Q: The target is the Helicobacter plasmid mobilization relaxosome protein MobC: METKKVLICLKLHDYELLNQMAKKQNISKSKFIRQLLRIEEAQKILEILDKSSKFNAEMLLEISRVAGNINQIAHHLNLGFRANEESFTQEAKETKRIFLEFQSIAKQNQKLLQRILNA

The starting minibinder is: MYEEAIEVVKNSSLSDDSKKILLEFLKLQHKFNKLVIKFAKKNGIRPEKYEKIFEEHMKKLLKAFKKLV

In silico complex, binder last:
Amino acid sequence: METKKVLICLKLHDYELLNQMAKKQNISKSKFIRQLLRIEEAQKILEILDKSSKFNAEMLLEISRVAGNINQIAHHLNLGFRANEESFTQEAKETKRIFLEFQSIAKQNQKLLQRILNA
Amino acid sequence: MYEEAIEVVKNSSLSDDSKKILLEFLKLQHKFNKLVIKFAKKNGIRPEKYEKIFEEHMKKLLKAFKKLV
């Protein structure tokens, strides 16, 4: 893995704080800085996952409303619209499974962030 | 759009953990989008509205990933 060296200037208070934090975790200052960068990365990813989760939930709500309206109209006209309930139930099961997987991904990202924060 | 987003993440400087999370997310989002379109068609709902909405969402994700990398 490639590494690059860089010289940075820190105010005395910031340098002492960096030393204290790295020592508390028994790691180098360089490794501590790398961990801080990973925290920012994980936080940006969490924002993306959160926005997408809200978008996906809104899409499910919208399509459920439209589907409910269609079923309501078909029922009023005594059409056999419900005849394919098994297929509809299977899609609902797949949707639930996908949503549980989205939650698992979000939890993986949160666990990564907690590991970095507790390290 | 899905394939382009996959390539942006794969070629990024993101950590391996972050790449894994984002690639799994993209795969699931693609599956979810397909499922919603299939659900719409089965219920006699025109899918074109949802196809356009998902295309716009994937564009926003791609833009967000390009900023992240």
């Amino acid at each position: 893995m490639e590494t690059k060296k860089v010289l940075i200037c820190l105010k005395l208070h910031d340098y002492e704080l960096l030393n204290q934090m790295a020592k508390k975790q028994n790691i180098s200052k360089s490794k501590f800085i790398r961990q801080l960068l990973r925290i920012e990365e994980a936080q940006k990813i969490l924002e993306i996952l959160d926005k997408s989760s809200k978008f996906n939930a809104e899409m499910l709500l919208e399509i459920s409303r439209v589907a409910g309206n269609i079923n309501q109209i078909a029922h009023h006209l005594n059409l056999g619209f419900r005849a394919n309930e098994e297929s509809f139930t299977q899609e609902a099961k797949e949707t639930k499974r996908i949503f549980l997987e989205f939650q698992s991904i979000a939890k993986q990202n949160q666990k990564l962030l907690q590991r970095i924060l507790n390290a | 759009m899905y394939e382009e987003a996959i390539e942006v993440v794969k070629n990024s400087s993101l950590s391996d953990d972050s790449k894994k999370i984002l690639l799994e997310f993209l795969k699931l989002q693609h599956k979810f989008n397909k499922l919603v379109i299939k659900f719409a068609k089965k219920n006699g709902i025109r899918p074109e509205k949802y196809e356009k909405i998902f295309e716009e969402h994937m564009k926003k994700l791609l833009k967000a990933f390009k900023k992240l990398v």

Where do they meet?

A: The binder's second and third helices lie against MobC's helices. Binder F25, F32 and F39 follow a hydrophobic strip that includes target L49, F102 and I63, with target E41 near one end and E91 near the other. All structures and binding effects here are computed, not measured.

Q: Step one makes K38E and K42L in the binder's second helix. What happens?

A: Predicted binding is stronger, so this becomes the working design. K38 only grazes target E91, whereas E38 forms a salt bridge with target R97 and touches I98, despite nearby E94's like charge. L42 trades lysine's polar bonds to target S87 and E91 for packing against E94. The binder also shifts, and neither change can be credited alone.

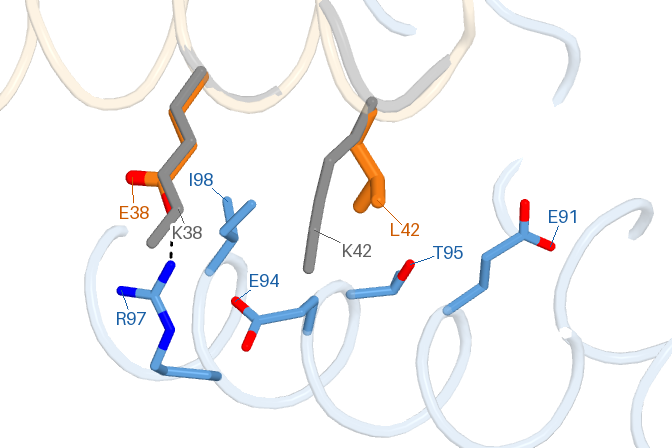
K38E and K42L near target E91, E94 and R97, with the old binder overlaid on the new pose, old side chains gray, new ones orange and target residues blue. Here and below, any dashes link polar atoms that lie close in one sampled model; the text counts only contacts that most of the models share.

Q: What about F32N with H57M?

A: Predicted binding is much weaker, with no reliable placement of the binder. In the working design, F32 nestles among target N56, M59, L60, F102 and I105, while H57, in the third helix, hydrogen-bonds to target S52. Small, polar asparagine probably suits that greasy pocket poorly.

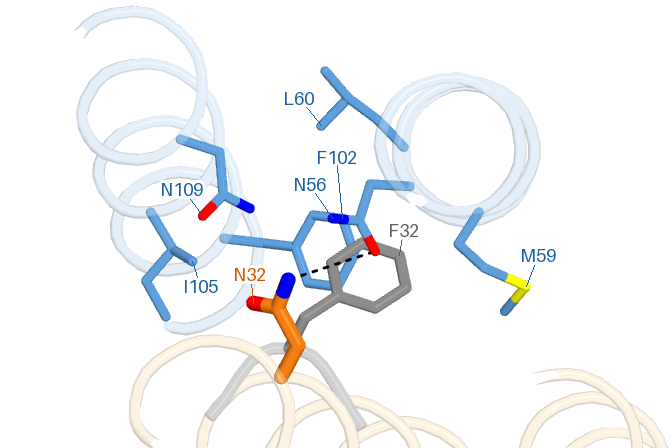
F32N amid target M59, L60 and F102.

Q: And L42I with I45G?

A: Predicted binding is essentially unchanged, so the working design stays. Binder residue 42 moves its packing from target E94 to E91, and glycine in the binder's loop gives up contact with target V66, suggesting that contact is dispensable.

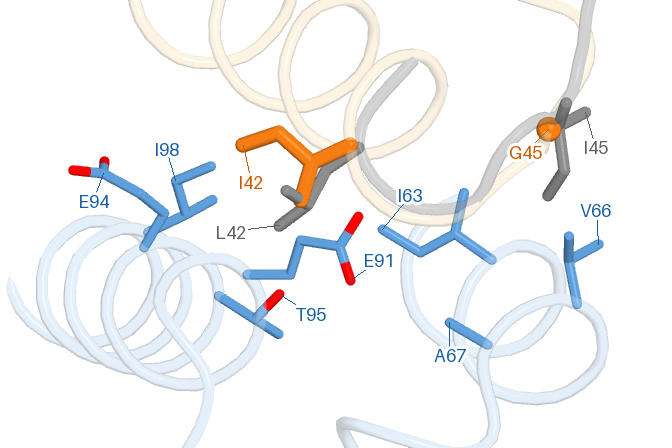
L42I and I45G near target V66, E91 and E94.

Q: How do F32L and E38R fare?

A: The modelled interface deteriorates. Leucine keeps target L60 and F102 and gains I98, but loses M59 and I105. R38 pairs with target E91 and E94 instead of R97, and the binder repositions. The new salt bridges apparently do not offset what is lost.

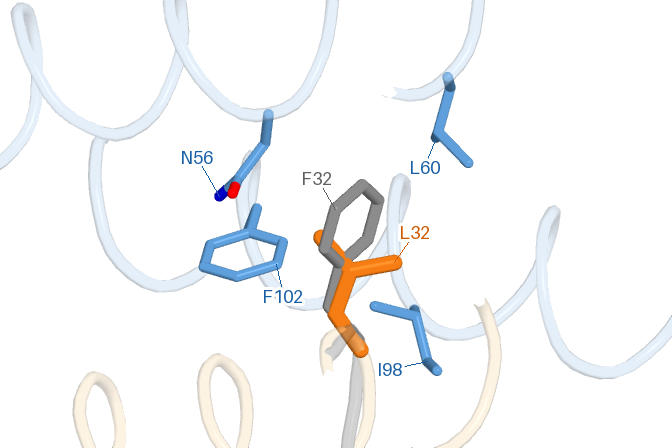
F32L near target L60, I98 and F102, with the old binder overlaid on the new pose.

Q: What do L22W and F25I do, earlier in the second helix?

A: They are predicted to impair binding severely. W22 adds target I48 to leucine's contact with I45, while I25 keeps target L49 but loses S52. Binder L14 and S15 also lose hold of target E41, perhaps because bulky tryptophan displaces their loop.

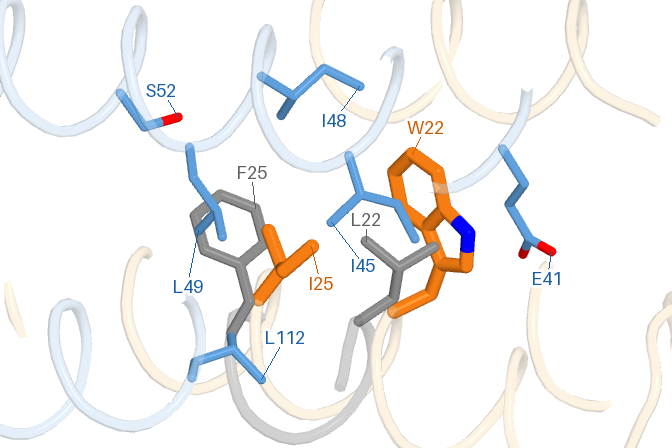
L22W and F25I beside target I45, I48 and L49.

Q: Suppose the changes are E38Q and H57L?

A: Predicted binding is sharply reduced. Neutral Q38 hydrogen-bonds to target E91 in place of the R97 salt bridge. L57 still touches target F55 but cannot hydrogen-bond to S52. Binder K31's bridge to target E101 also disappears, so lost charge pairing may contribute.

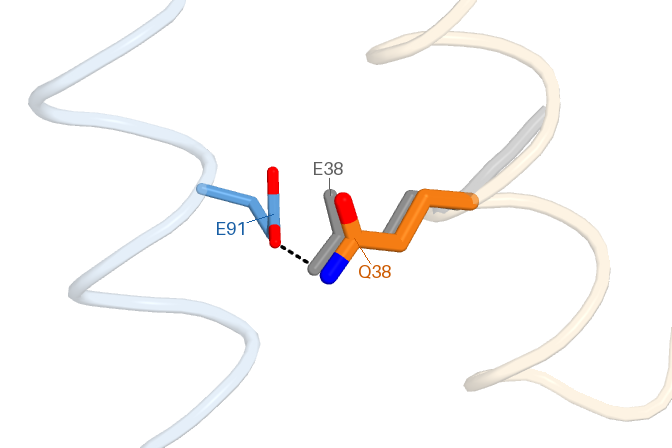
E38Q and target E91, with the old binder overlaid on the new pose.

Q: What follows from L28I and A40R, both in the second helix?

A: This is expected to be a far weaker binder, and no convincing arrangement emerges. L28 lies against target I105, Q108 and N109, while A40 has no lasting partner. Isoleucine's branch near the backbone might fit badly, but arginine could also be responsible.

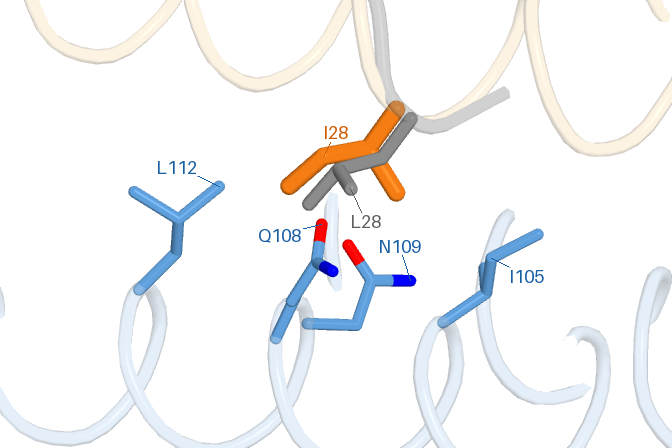
L28I near target I105, Q108 and N109.

Q: How about F32T with H57I?

A: The modelled interface deteriorates badly, leaving the binder's position uncertain. Threonine probably cannot fill the ring's space between target M59 and F102, and isoleucine lacks histidine's ability to bond with target S52.

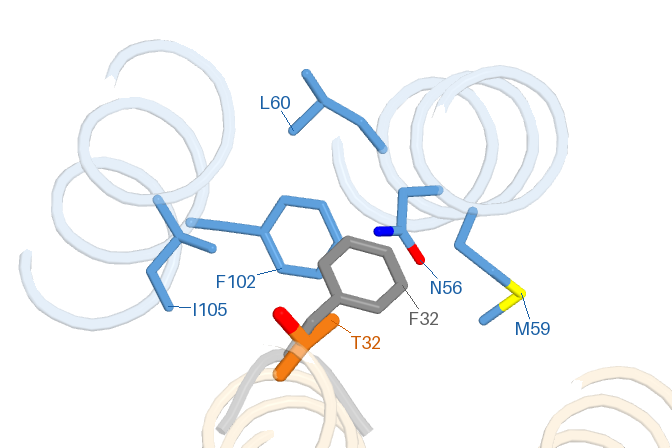
F32T among target M59, F102 and I105.

Q: And F32P with L68A?

A: Predicted binding is much weaker, again without a trustworthy structure. Proline removes the aromatic ring and may distort the second helix. Alanine shortens a side chain near the binder's end that rests on target K44 and I48.

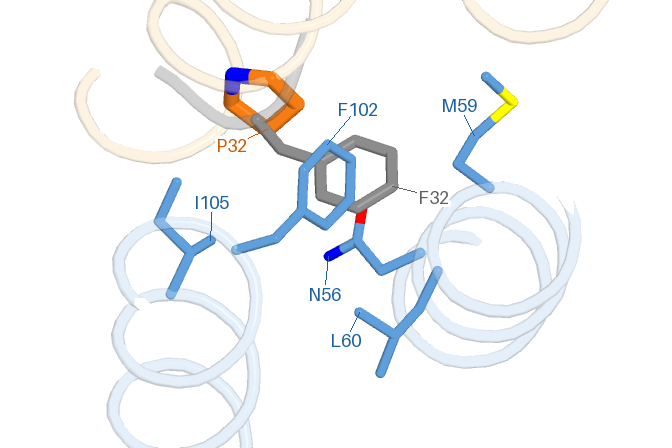
F32P facing target N56, L60 and F102.

Q: The next step pairs E24F with L35V in the second helix. What results?

A: Predicted binding is greatly reduced. F24 touches target I105, abandoning glutamate's contact with L112 and salt bridge with R115. V35 meets target E94, whereas leucine reaches I98, E101 and F102. The binder shifts, plausibly because both charge pairing and hydrophobic reach are lost.

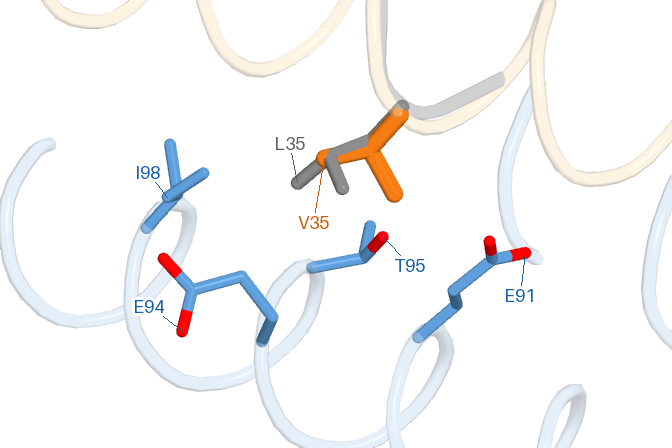
L35V near target E94 and I98, with the old binder overlaid on the new pose.

Q: What do N43H and E56K bring?

A: The modelled interface improves, and both join the working design. N43, at the end of the second helix, has no stable partner, but histidine hydrogen-bonds to target E91 and T95. Binder D17 also gains a salt bridge with target R115. Residue 56 makes no persistent contact either way, so histidine seems the likelier cause, though it is not tested alone.

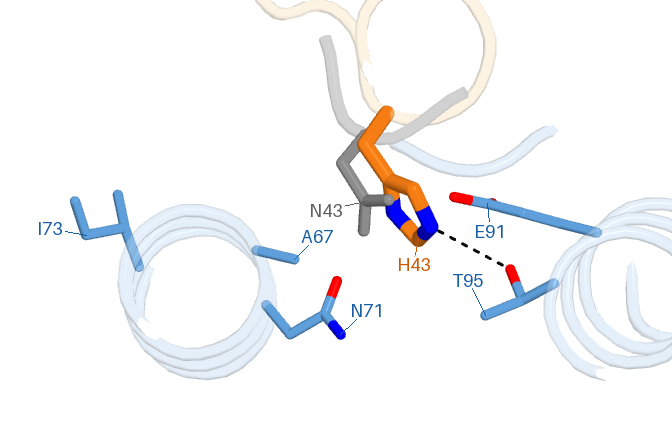
N43H beside target E91 and T95.

Q: What happens with D17F and F25I?

A: Predicted binding is stronger, and both are carried forward. F17 exchanges the salt bridge to target R115 for hydrophobic packing on I116 and A119. I25 sits against target I48 and L49 rather than L49 and S52, while binder H57 loses its hydrogen bond to S52. Since F25I also appears in step five, that setback may reflect tryptophan or the combination.

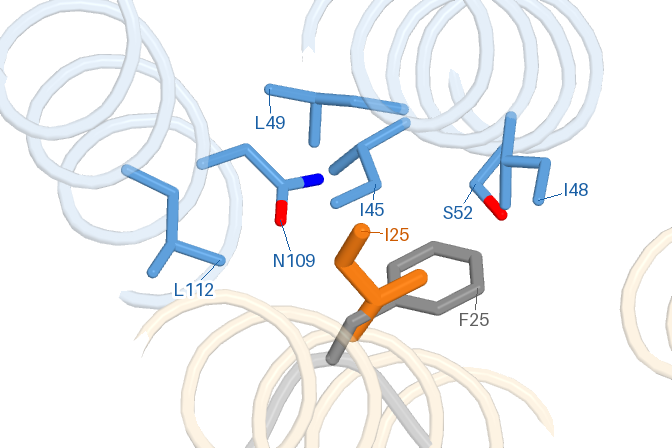
F25I near target I48, L49 and S52.

Q: How do S15V and L68A compare?

A: Predicted binding is about the same, and neither is kept. In the loop before the second helix, valine leans on target R38, which serine only skims. A68 still reaches target K44, though binder F54 loses target M59. This tolerance points toward proline as the problem in step nine.

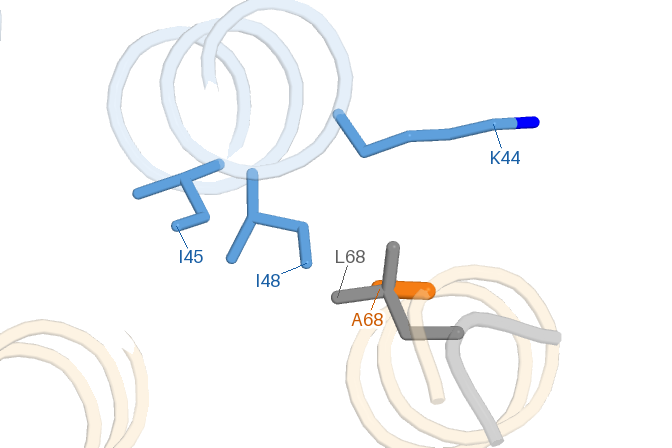
L68A near target K44 and I48.

Q: What about L14H and S15N in that loop?

A: The pair is predicted to impair binding. H14 replaces leucine's packing on target E41 with a hydrogen bond, while N15, like serine, hardly reaches target R38 or E41. A bond competing with water may be worth less than the packing.

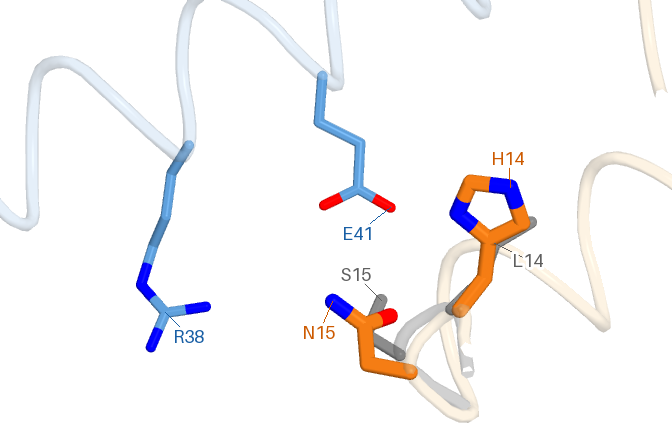
L14H and S15N beside target R38 and E41.

Q: And S15R with A64Y?

A: Predicted binding holds roughly steady, so the working design remains. R15 touches target R38, bringing positive charges together. Y64, in the third helix, keeps alanine's contact with target I48 and adds K51. Extra packing and repulsion might cancel.

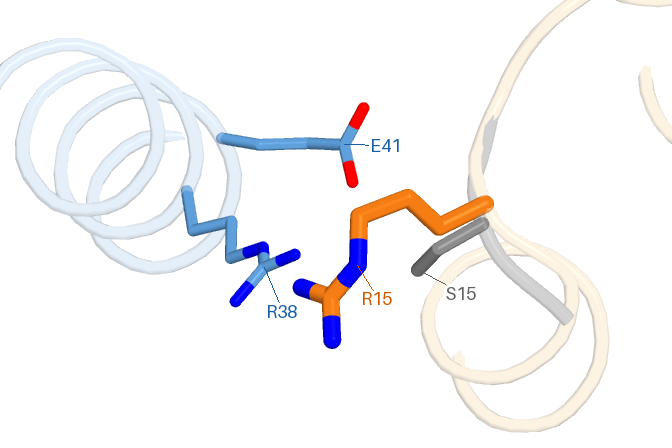
S15R near target R38 and E41.

Q: What comes of E38F and F39Y?

A: This is expected to be a much weaker binder. F38 retains target I98 but forfeits the R97 salt bridge. Y39 keeps target I63, A67 and I98 while losing V66 and F99. Its hydroxyl may be unwelcome in this nonpolar patch, although the two changes cannot be separated.

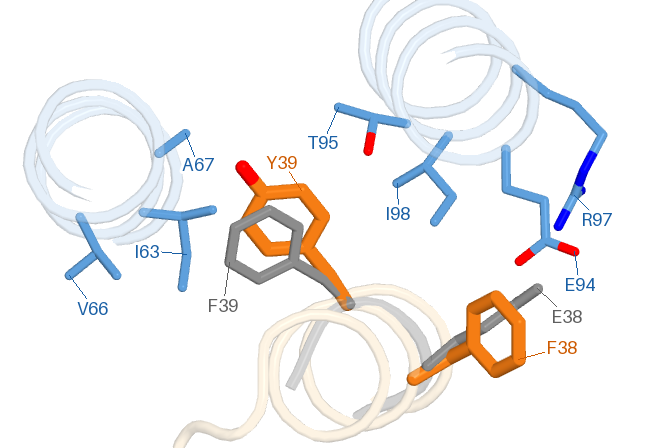
E38F and F39Y near target I63, V66, R97 and I98.

Q: Which design comes out best overall?

A: The one carrying D17F, F25I, K38E, K42L, N43H and E56K, with predicted binding far stronger than at the start: MYEEAIEVVKNSSLSDFSKKILLEILKLQHKFNKLVIEFAKLHGIRPEKYEKIFEKHMKKLLKAFKKLV

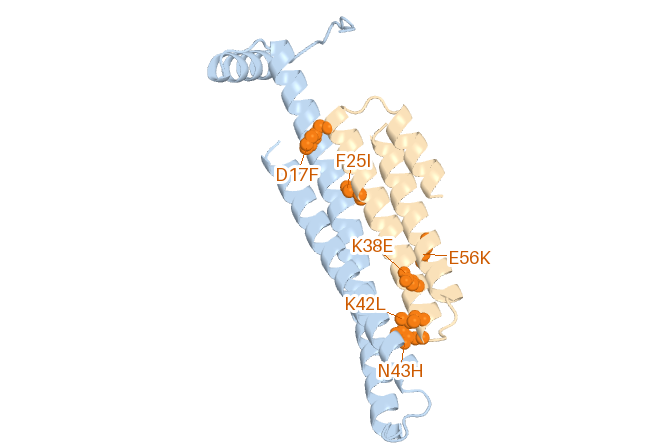
The final complex, with the target pale blue, the binder pale orange and side chains differing from the start as orange spheres.

Q: What does this target want from a binder?

A: The predictions favor a hydrophobic face on the second helix: phenylalanine at 32 and 39, leucine at 28 and 35, and F17 with I25 extending the packing. Binder I53, F54 and H57 cover target F55 from the third helix.

Around that core, they favor matched polar partners: binder E38, introduced alongside L42, for target R97, binder K31 for target E101, and binder H43 for target E91 and T95.

They disfavor smaller residues or proline at binder position 32, branching near the backbone at 28 or 35, tryptophan at 22, added polarity at 14 or 39, and losing the acid at 38. Each of these lessons comes from paired changes, so single positions deserve some caution.